# Recognition of a Sel1 repeat family protein by a nanobody

The site on this target, a Sel1 repeat family protein, posed a problem of mixed chemistry. Its largely helical surface set glutamates and arginines among isoleucines, methionines and a tyrosine. To cover such a surface, a binder must bury nonpolar groups while compensating the charged ones for the water they lose. All structures and binding outcomes here were computed, and none was measured experimentally.

Target sequence: MARFEINNAEHAGMGPQTITSDVFFQMGINHSIGRGVPADMVAAHMWFNLAAAQGNREAIRYRQEISQEMSASEIAEAQRHAREWLYRH

Starting nanobody: EVQLVESGGGLVQPGGSLRLSCAASGFTVEDVTLSWVRQAPGKGLEWIGRIILIGETNYNPSLKSLVTISRDNSKNTLYLQMNSLRAEDTATYYCARAFRPYTGEPTSKTIWGQGTTVTVSS

Computed backbone of the complex, before any changes:
Amino acid sequence: MARFEINNAEHAGMGPQTITSDVFFQMGINHSIGRGVPADMVAAHMWFNLAAAQGNREAIRYRQEISQEMSASEIAEAQRHAREWLYRH
Amino acid sequence: EVQLVESGGGLVQPGGSLRLSCAASGFTVEDVTLSWVRQAPGKGLEWIGRIILIGETNYNPSLKSLVTISRDNSKNTLYLQMNSLRAEDTATYYCARAFRPYTGEPTSKTIWGQGTTVTVSS
């Protein structure tokens, strides 16, 4: 069950919150290649999860590709971090 | 059928340059993350770097100054440019998908080719 209110946020976000999803997507990119931060595949996956929850379809593609380079336990950790982030925000 | 075929290896003198190619089939190179990996004789695998979907690259810090990864989408081909080659760069070079960066390990989903051999010798 998705804890975050993705359907409601997606409906409410048909307008201006694309800026938020773009920021999350860029954080995912930065962590995946180590730009301005140490490379961290778990963090990258988490940020792509958050971007995807905001409707960023590129984040879905990037999440899938980075998952190919990660272990199942790392993916589970990233998913947990994304759920915790959404719970708090 | 998904395939990766490396080419362009050979004998090169120290200080020389070489460009390796990786022809891809069964998928479009710009749609996936692809890595270059090498294995020197008697050594383990070493991740060289990768290019991600947006076209950005990241590299093994120890090799960053010596290599450049690029792709030509019209030829569905990935490239590795190597400069200032030394004897220690003698290895079989592979292009790979789903290879773990930095620590340099295959995953259960790794796909790679047969490799192309580079020998750096006087």

Residues are numbered sequentially along each chain, without an antibody numbering scheme. In the starting model, the nanobody's CDR1 loop met target R61 and E65, CDR2 reached target I29, I33 and Y62, and CDR3 lay around target M41, Q68 and E69. Each variant added one mutation to the running best, and only predicted improvements were carried forward.

## A98→G

Against the starting design, A98→G was predicted to give a better binder. The CDR3 alanine had rested against target Q68, whereas glycine only grazed Q68 and E69. No added contact explained the gain, although removing the methyl group may have relieved crowding or allowed a more suitable backbone conformation. This variant became the running best.

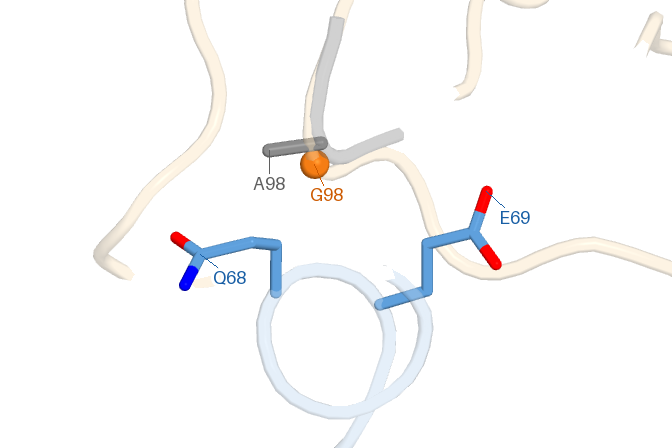
A98→G beside target Q68 and E69, with the old side chain in gray, the new residue in orange and target residues in blue. In every panel, a dashed line is a polar contact in that particular model; a bond that most other predictions lack is treated as absent in the text.

## P101→G

With P101→G, predicted binding deteriorated sharply versus the running best. The CDR3 proline had lain against target M41 and E69, but glycine made no lasting contact. Binder R50 also lost a hydrogen bond to target S32 and its packing against E69, though new packing appeared elsewhere. The ring probably supplied both nonpolar surface and backbone restraint, neither of which glycine offers.

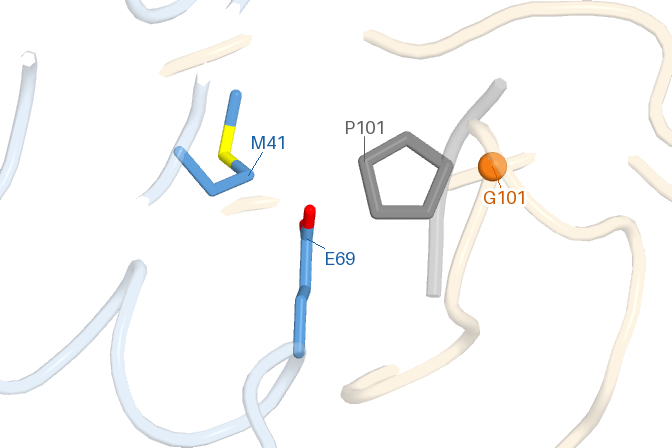
P101→G beside target M41 and E69.

## P101→T

When P101→T was present, the binder's hold was predicted to loosen greatly. Where proline had fitted against target M41 and E69, threonine left the complex without a reliable modelled arrangement, so its contacts could not be read. A polar side chain that branches close to the backbone may have suited this part of CDR3 poorly.

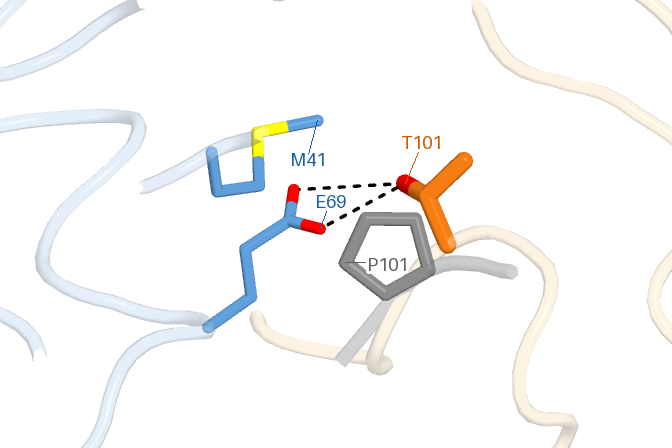
P101→T with target M41 and E69.

## L53→R

Consider L53→R. Relative to the running best, computed affinity was much lowered. The CDR2 leucine had nestled among target R61, Y62 and E65, and the arginine variant could not be placed with confidence. Although arginine can pair with glutamate, here it would plausibly have brought positive charge near target R61 while sacrificing a compact hydrophobic fit.

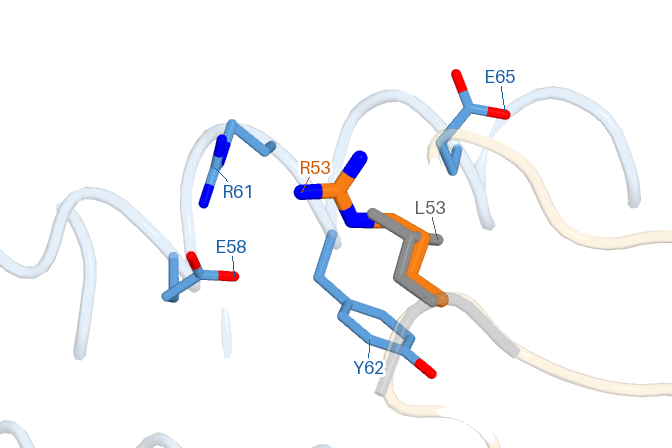
L53→R among target E58, R61, Y62 and E65.

## K109→Y

Against the running best, K109→Y was predicted to leave a far poorer binder. The CDR3 lysine had hydrogen-bonded to the backbone of target S67 and lain along Q68, while tyrosine merely brushed E69. The whole binder shifted, gaining some CDR2 contacts but losing the hydrogen bonds from its R50 to target S32. The large ring may have been hard to accommodate in the original orientation.

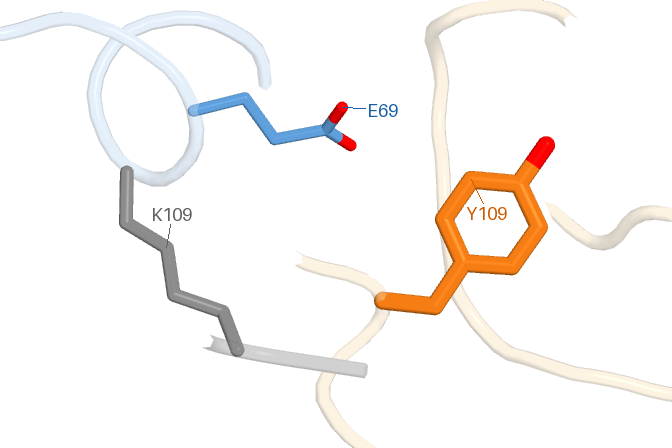
K109→Y near target E69, with the old binder superimposed on the new pose.

## G98→Q

With G98→Q, modelled binding fell far below that of the running best. Glycine had sat just within reach of target Q68 and E69, and with glutamine no dependable binding geometry emerged. Together with the preference for glycine over alanine, this suggested that CDR3 had little room for a side chain here.

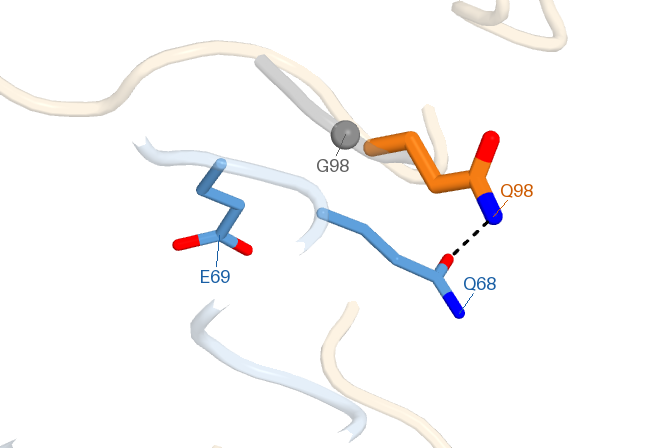
G98→Q beside target Q68 and E69.

## R97→I

With R97→I in place, the binder's hold was expected to loosen. The CDR3 arginine had formed a salt bridge with target E65. Isoleucine, shorter and uncharged, only skimmed target Q68, and binder V32 lost its contact with E65 as well. The decline probably reflected poorer compensation of that glutamate's charge.

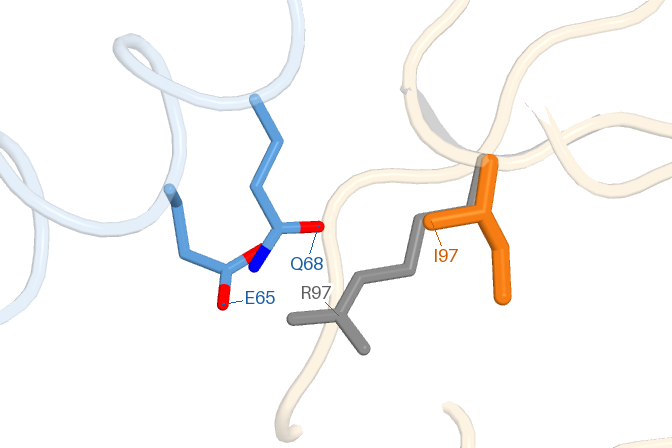
R97→I with target E65 and Q68.

## T33→I

Consider T33→I. Relative to the running best, predicted affinity was raised. This CDR1 position kept its backbone hydrogen bond to target E65, and isoleucine added packing against the same residue. Glutamate has methylene groups beneath its charged tip, and covering them may have outweighed the loss of binder R50's hydrogen bond to target S32 and binder Y102's contact with target M41. The mutation joined A98→G in the running best.

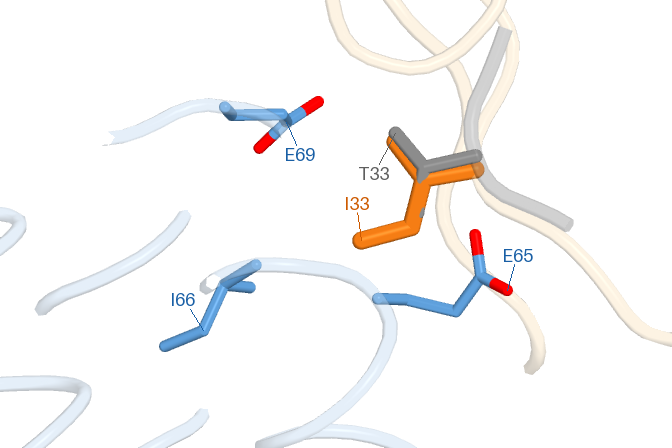
T33→I beside target E65, I66 and E69.

## G98→H

Against the running best, G98→H was predicted to make a much poorer binder. Histidine pressed against target Q68, which glycine had scarcely reached, but binder R50 lost its packing against target E69. As with alanine and glutamine, a side chain at this CDR3 position seemed to cost more in fit than it could return in contact.

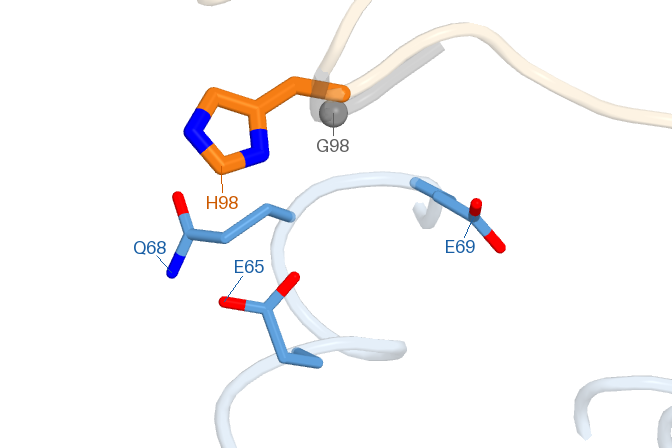
G98→H with target E65, Q68 and E69.

## I52→Y

With I52→Y, computed binding deteriorated versus the running best. The CDR2 isoleucine had touched target I29, I33 and Y62. Tyrosine kept the latter two and added packing and hydrogen bonds at target S32, but both it and binder I54 lost contact with target I29. The new polar bonds, which must compete with water, may not have repaid the loss of that hydrophobic fit.

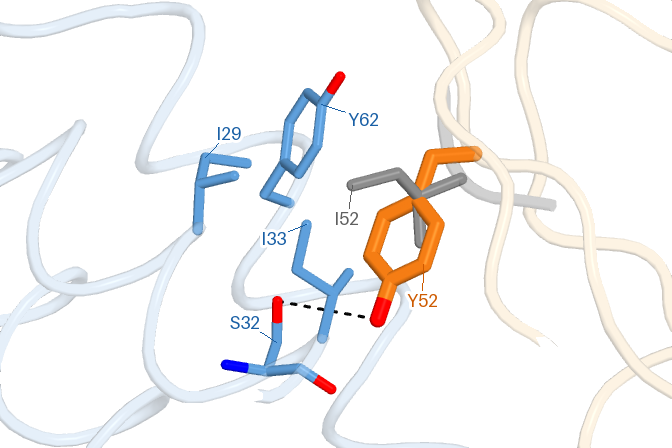
I52→Y among target I29, S32, I33 and Y62.

## I54→N

When I54→N was present, the binder's hold was predicted to tighten. Isoleucine in this CDR2 position had leaned on target I29 and Y62, whereas asparagine retained only the backbone hydrogen bond to Y62. The contacts therefore did not explain the improvement. Asparagine may have favored the local turn or tolerated solvent better. The running best now carried I54→N alongside T33→I and A98→G.

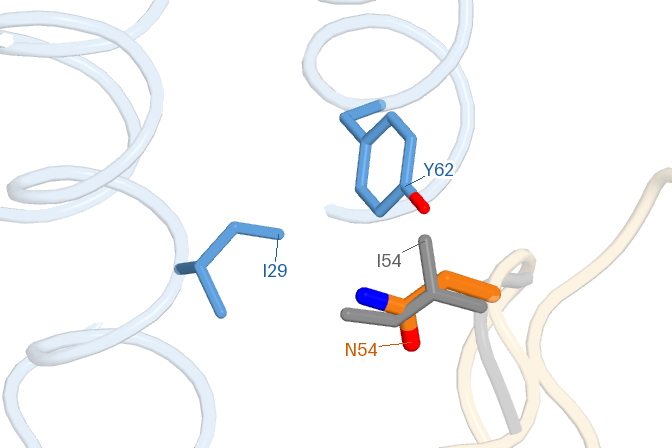
I54→N beside target I29 and Y62.

## R100→I

Consider R100→I. Relative to the running best, modelled affinity dropped steeply. The CDR3 arginine had paired with target E74, a salt bridge that isoleucine cannot form. The variant's placement was too uncertain to interpret, but removing a positive charge opposite this acidic stretch was a likely cause.

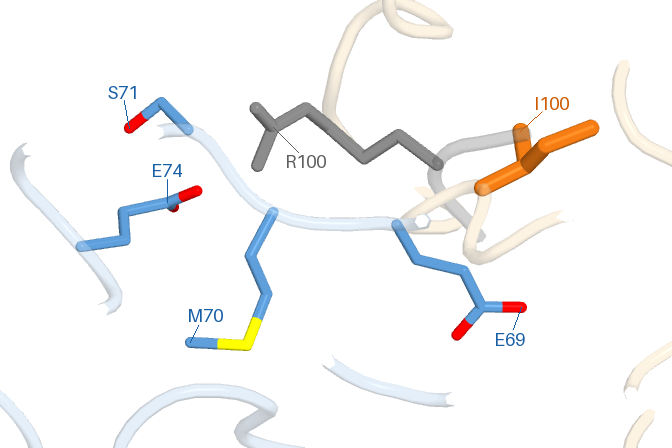
R100→I near target E69, M70, S71 and E74, with the variant superimposed on the earlier design's pose.

## L53→N

Against the running best, L53→N was predicted to yield a far weaker binder. Leucine had joined CDR2 to target R61, Y62 and E65, and its replacement left no trustworthy model of the complex. Asparagine is close to leucine in size but polar. Taken with the arginine variant, it pointed to a need for nonpolar surface against the target's aromatic ring and the neighboring side-chain stems.

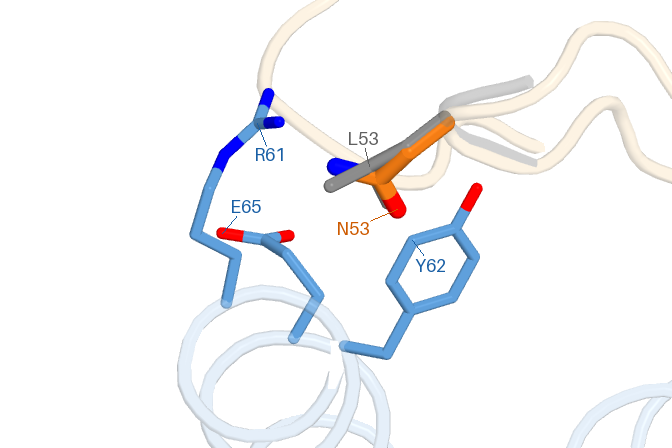
L53→N among target R61, Y62 and E65, with the variant overlaid on the earlier design's pose.

## I33→K

With I33→K in the binder, predicted binding deteriorated severely versus the running best. The CDR1 isoleucine had contacted target E65 and E69 while its backbone bonded to E65. Lysine offered a complementary charge, yet the variant found no convincing position on the target. Its ammonium group may have been too costly to bury where isoleucine had covered the glutamates' carbon chains.

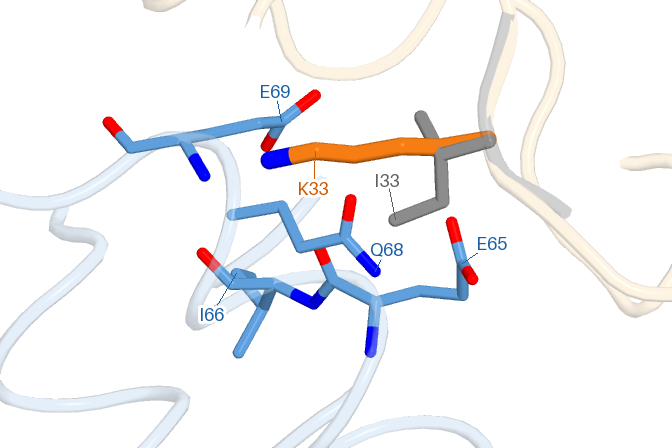
Binder I33→K near target E65, I66, Q68 and E69, with the variant overlaid on the earlier design's pose.

## S35→D

With S35→D in place, the binder's grip was expected to slacken greatly. The CDR1 serine had lain at the edge of contact with target E69, and aspartate found no steady partner. Binder I33 and R50 both lost their packing against E69, while CDR2 rearranged its contacts around target I33 and R35. Repulsion between the new carboxylate and target E69 was a plausible explanation.

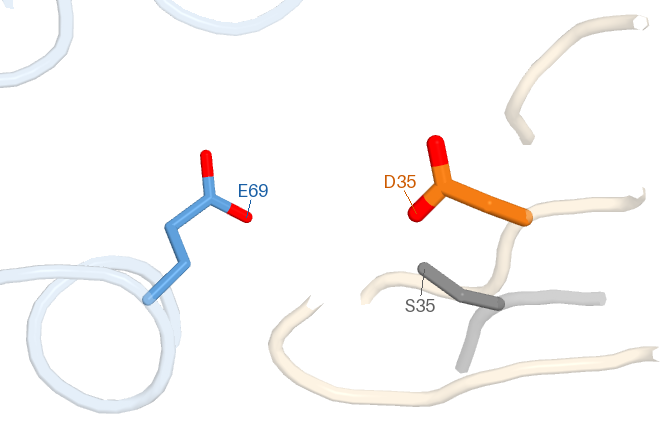
S35→D near target E69.

## P101→H

Consider P101→H. Relative to the running best, computed affinity was neither clearly raised nor lowered. Histidine kept proline's contact with target M41 but not E69. Nearby, binder Y102 left target A39 to touch M41 and hydrogen-bond to E74 and the E69 backbone, while binder T107 released target Q68 and E69. These exchanges may have balanced, giving a compensation that glycine and threonine apparently lacked. Proline was retained.

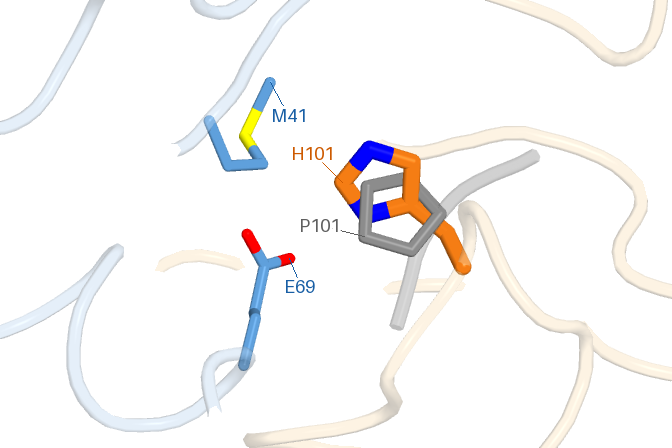
P101→H beside target M41 and E69.

## K109→H

Against the running best, K109→H was predicted to leave binding essentially unchanged. Histidine rested against target Q68 just as lysine had. Its ring, smaller than tyrosine's, apparently fitted this part of CDR3, which suggested that a full positive charge was dispensable here. Lysine stayed in the design.

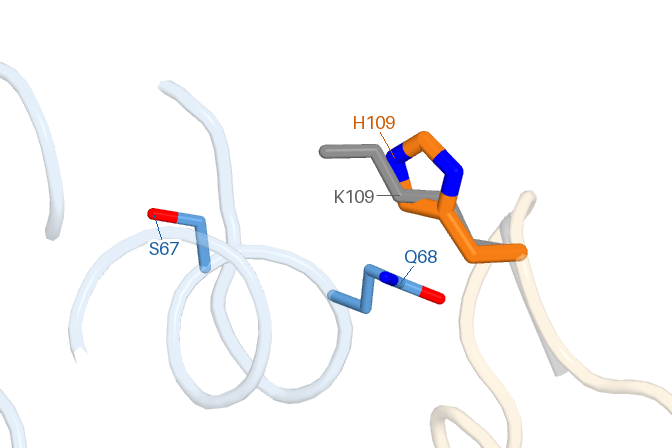
K109→H with target S67 and Q68.

## E30→Q

With E30→Q, modelled binding held roughly steady versus the running best. Both glutamate and glutamine made only glancing contact with target R61. The charge at this peripheral CDR1 position therefore seemed to contribute little, and the mutation was not carried forward.

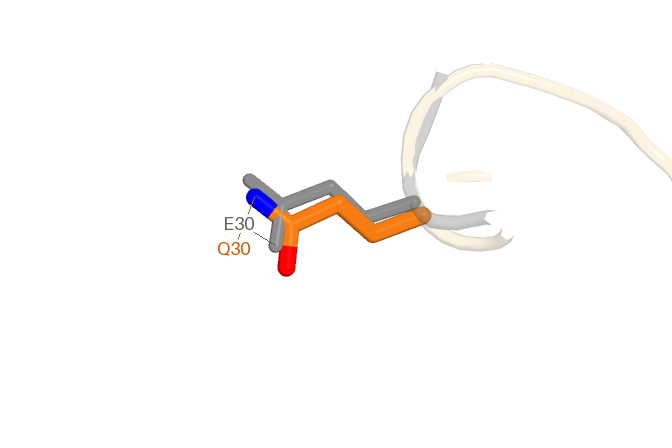
E30→Q, with no target residue close enough to be drawn.

## I52→W

When I52→W was present, the binder's hold was predicted to loosen. Isoleucine had fitted against target I29 and I33, whereas tryptophan spread across target S32, I33, Y62 and I66 and left I29. Binder N54 and Y102 gained hydrogen bonds, but binder E56 and P101 lost packing. As with tyrosine, a large aromatic group in this CDR2 position seemed to broaden the contact at the expense of fit.

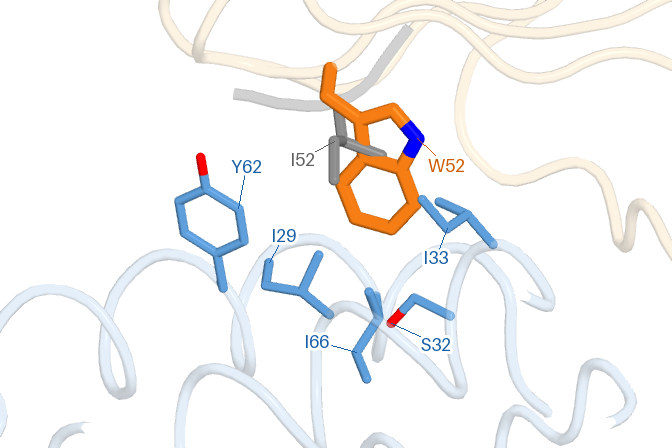
I52→W among target I29, S32, I33, Y62 and I66.

## The design with T33→I, I54→N and A98→G

The best design overall combined T33→I, I54→N and A98→G. It was predicted to bind far better than the starting nanobody, and its interface was modelled with confidence.

Final sequence: EVQLVESGGGLVQPGGSLRLSCAASGFTVEDVILSWVRQAPGKGLEWIGRIILNGETNYNPSLKSLVTISRDNSKNTLYLQMNSLRAEDTATYYCARGFRPYTGEPTSKTIWGQGTTVTVSS

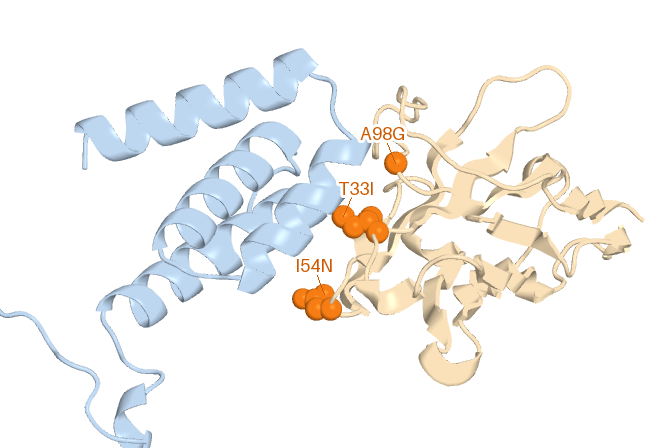
The final complex, with the target in pale blue, the binder in pale orange and side chains that differ from the start as orange spheres.

## What the target asked of a binder

The predictions favored well-placed positive charges opposite the target's glutamates. Binder R97, R50 and R100 paired with target E65, E69 and E74, respectively, and isoleucine in place of R97 or especially R100 was costly. Binder D31 and E56 answered target R61 and R35, although these positions, like R50, were never varied.

Between the charges, the models favored aliphatic side chains: binder I33 against target E65 and E69, binder L53 against target R61, Y62 and E65, and binder I52 against target I29 and I33. Proline or histidine served at binder position 101, facing target M41, and lysine or histidine at 109, facing target Q68. Glycine at 98 and asparagine at 54 were preferred despite making less contact.

In the binder, the predictions argued against a side chain at 98, polar or charged replacements at 53, lysine at 33, aspartate at 35, glycine or threonine at 101, and large aromatic rings at 52 or 109. On this surface, neither a nearby opposite charge nor a broader contact was enough to improve predicted binding, which appeared to depend on how well each residue fitted among its neighbors.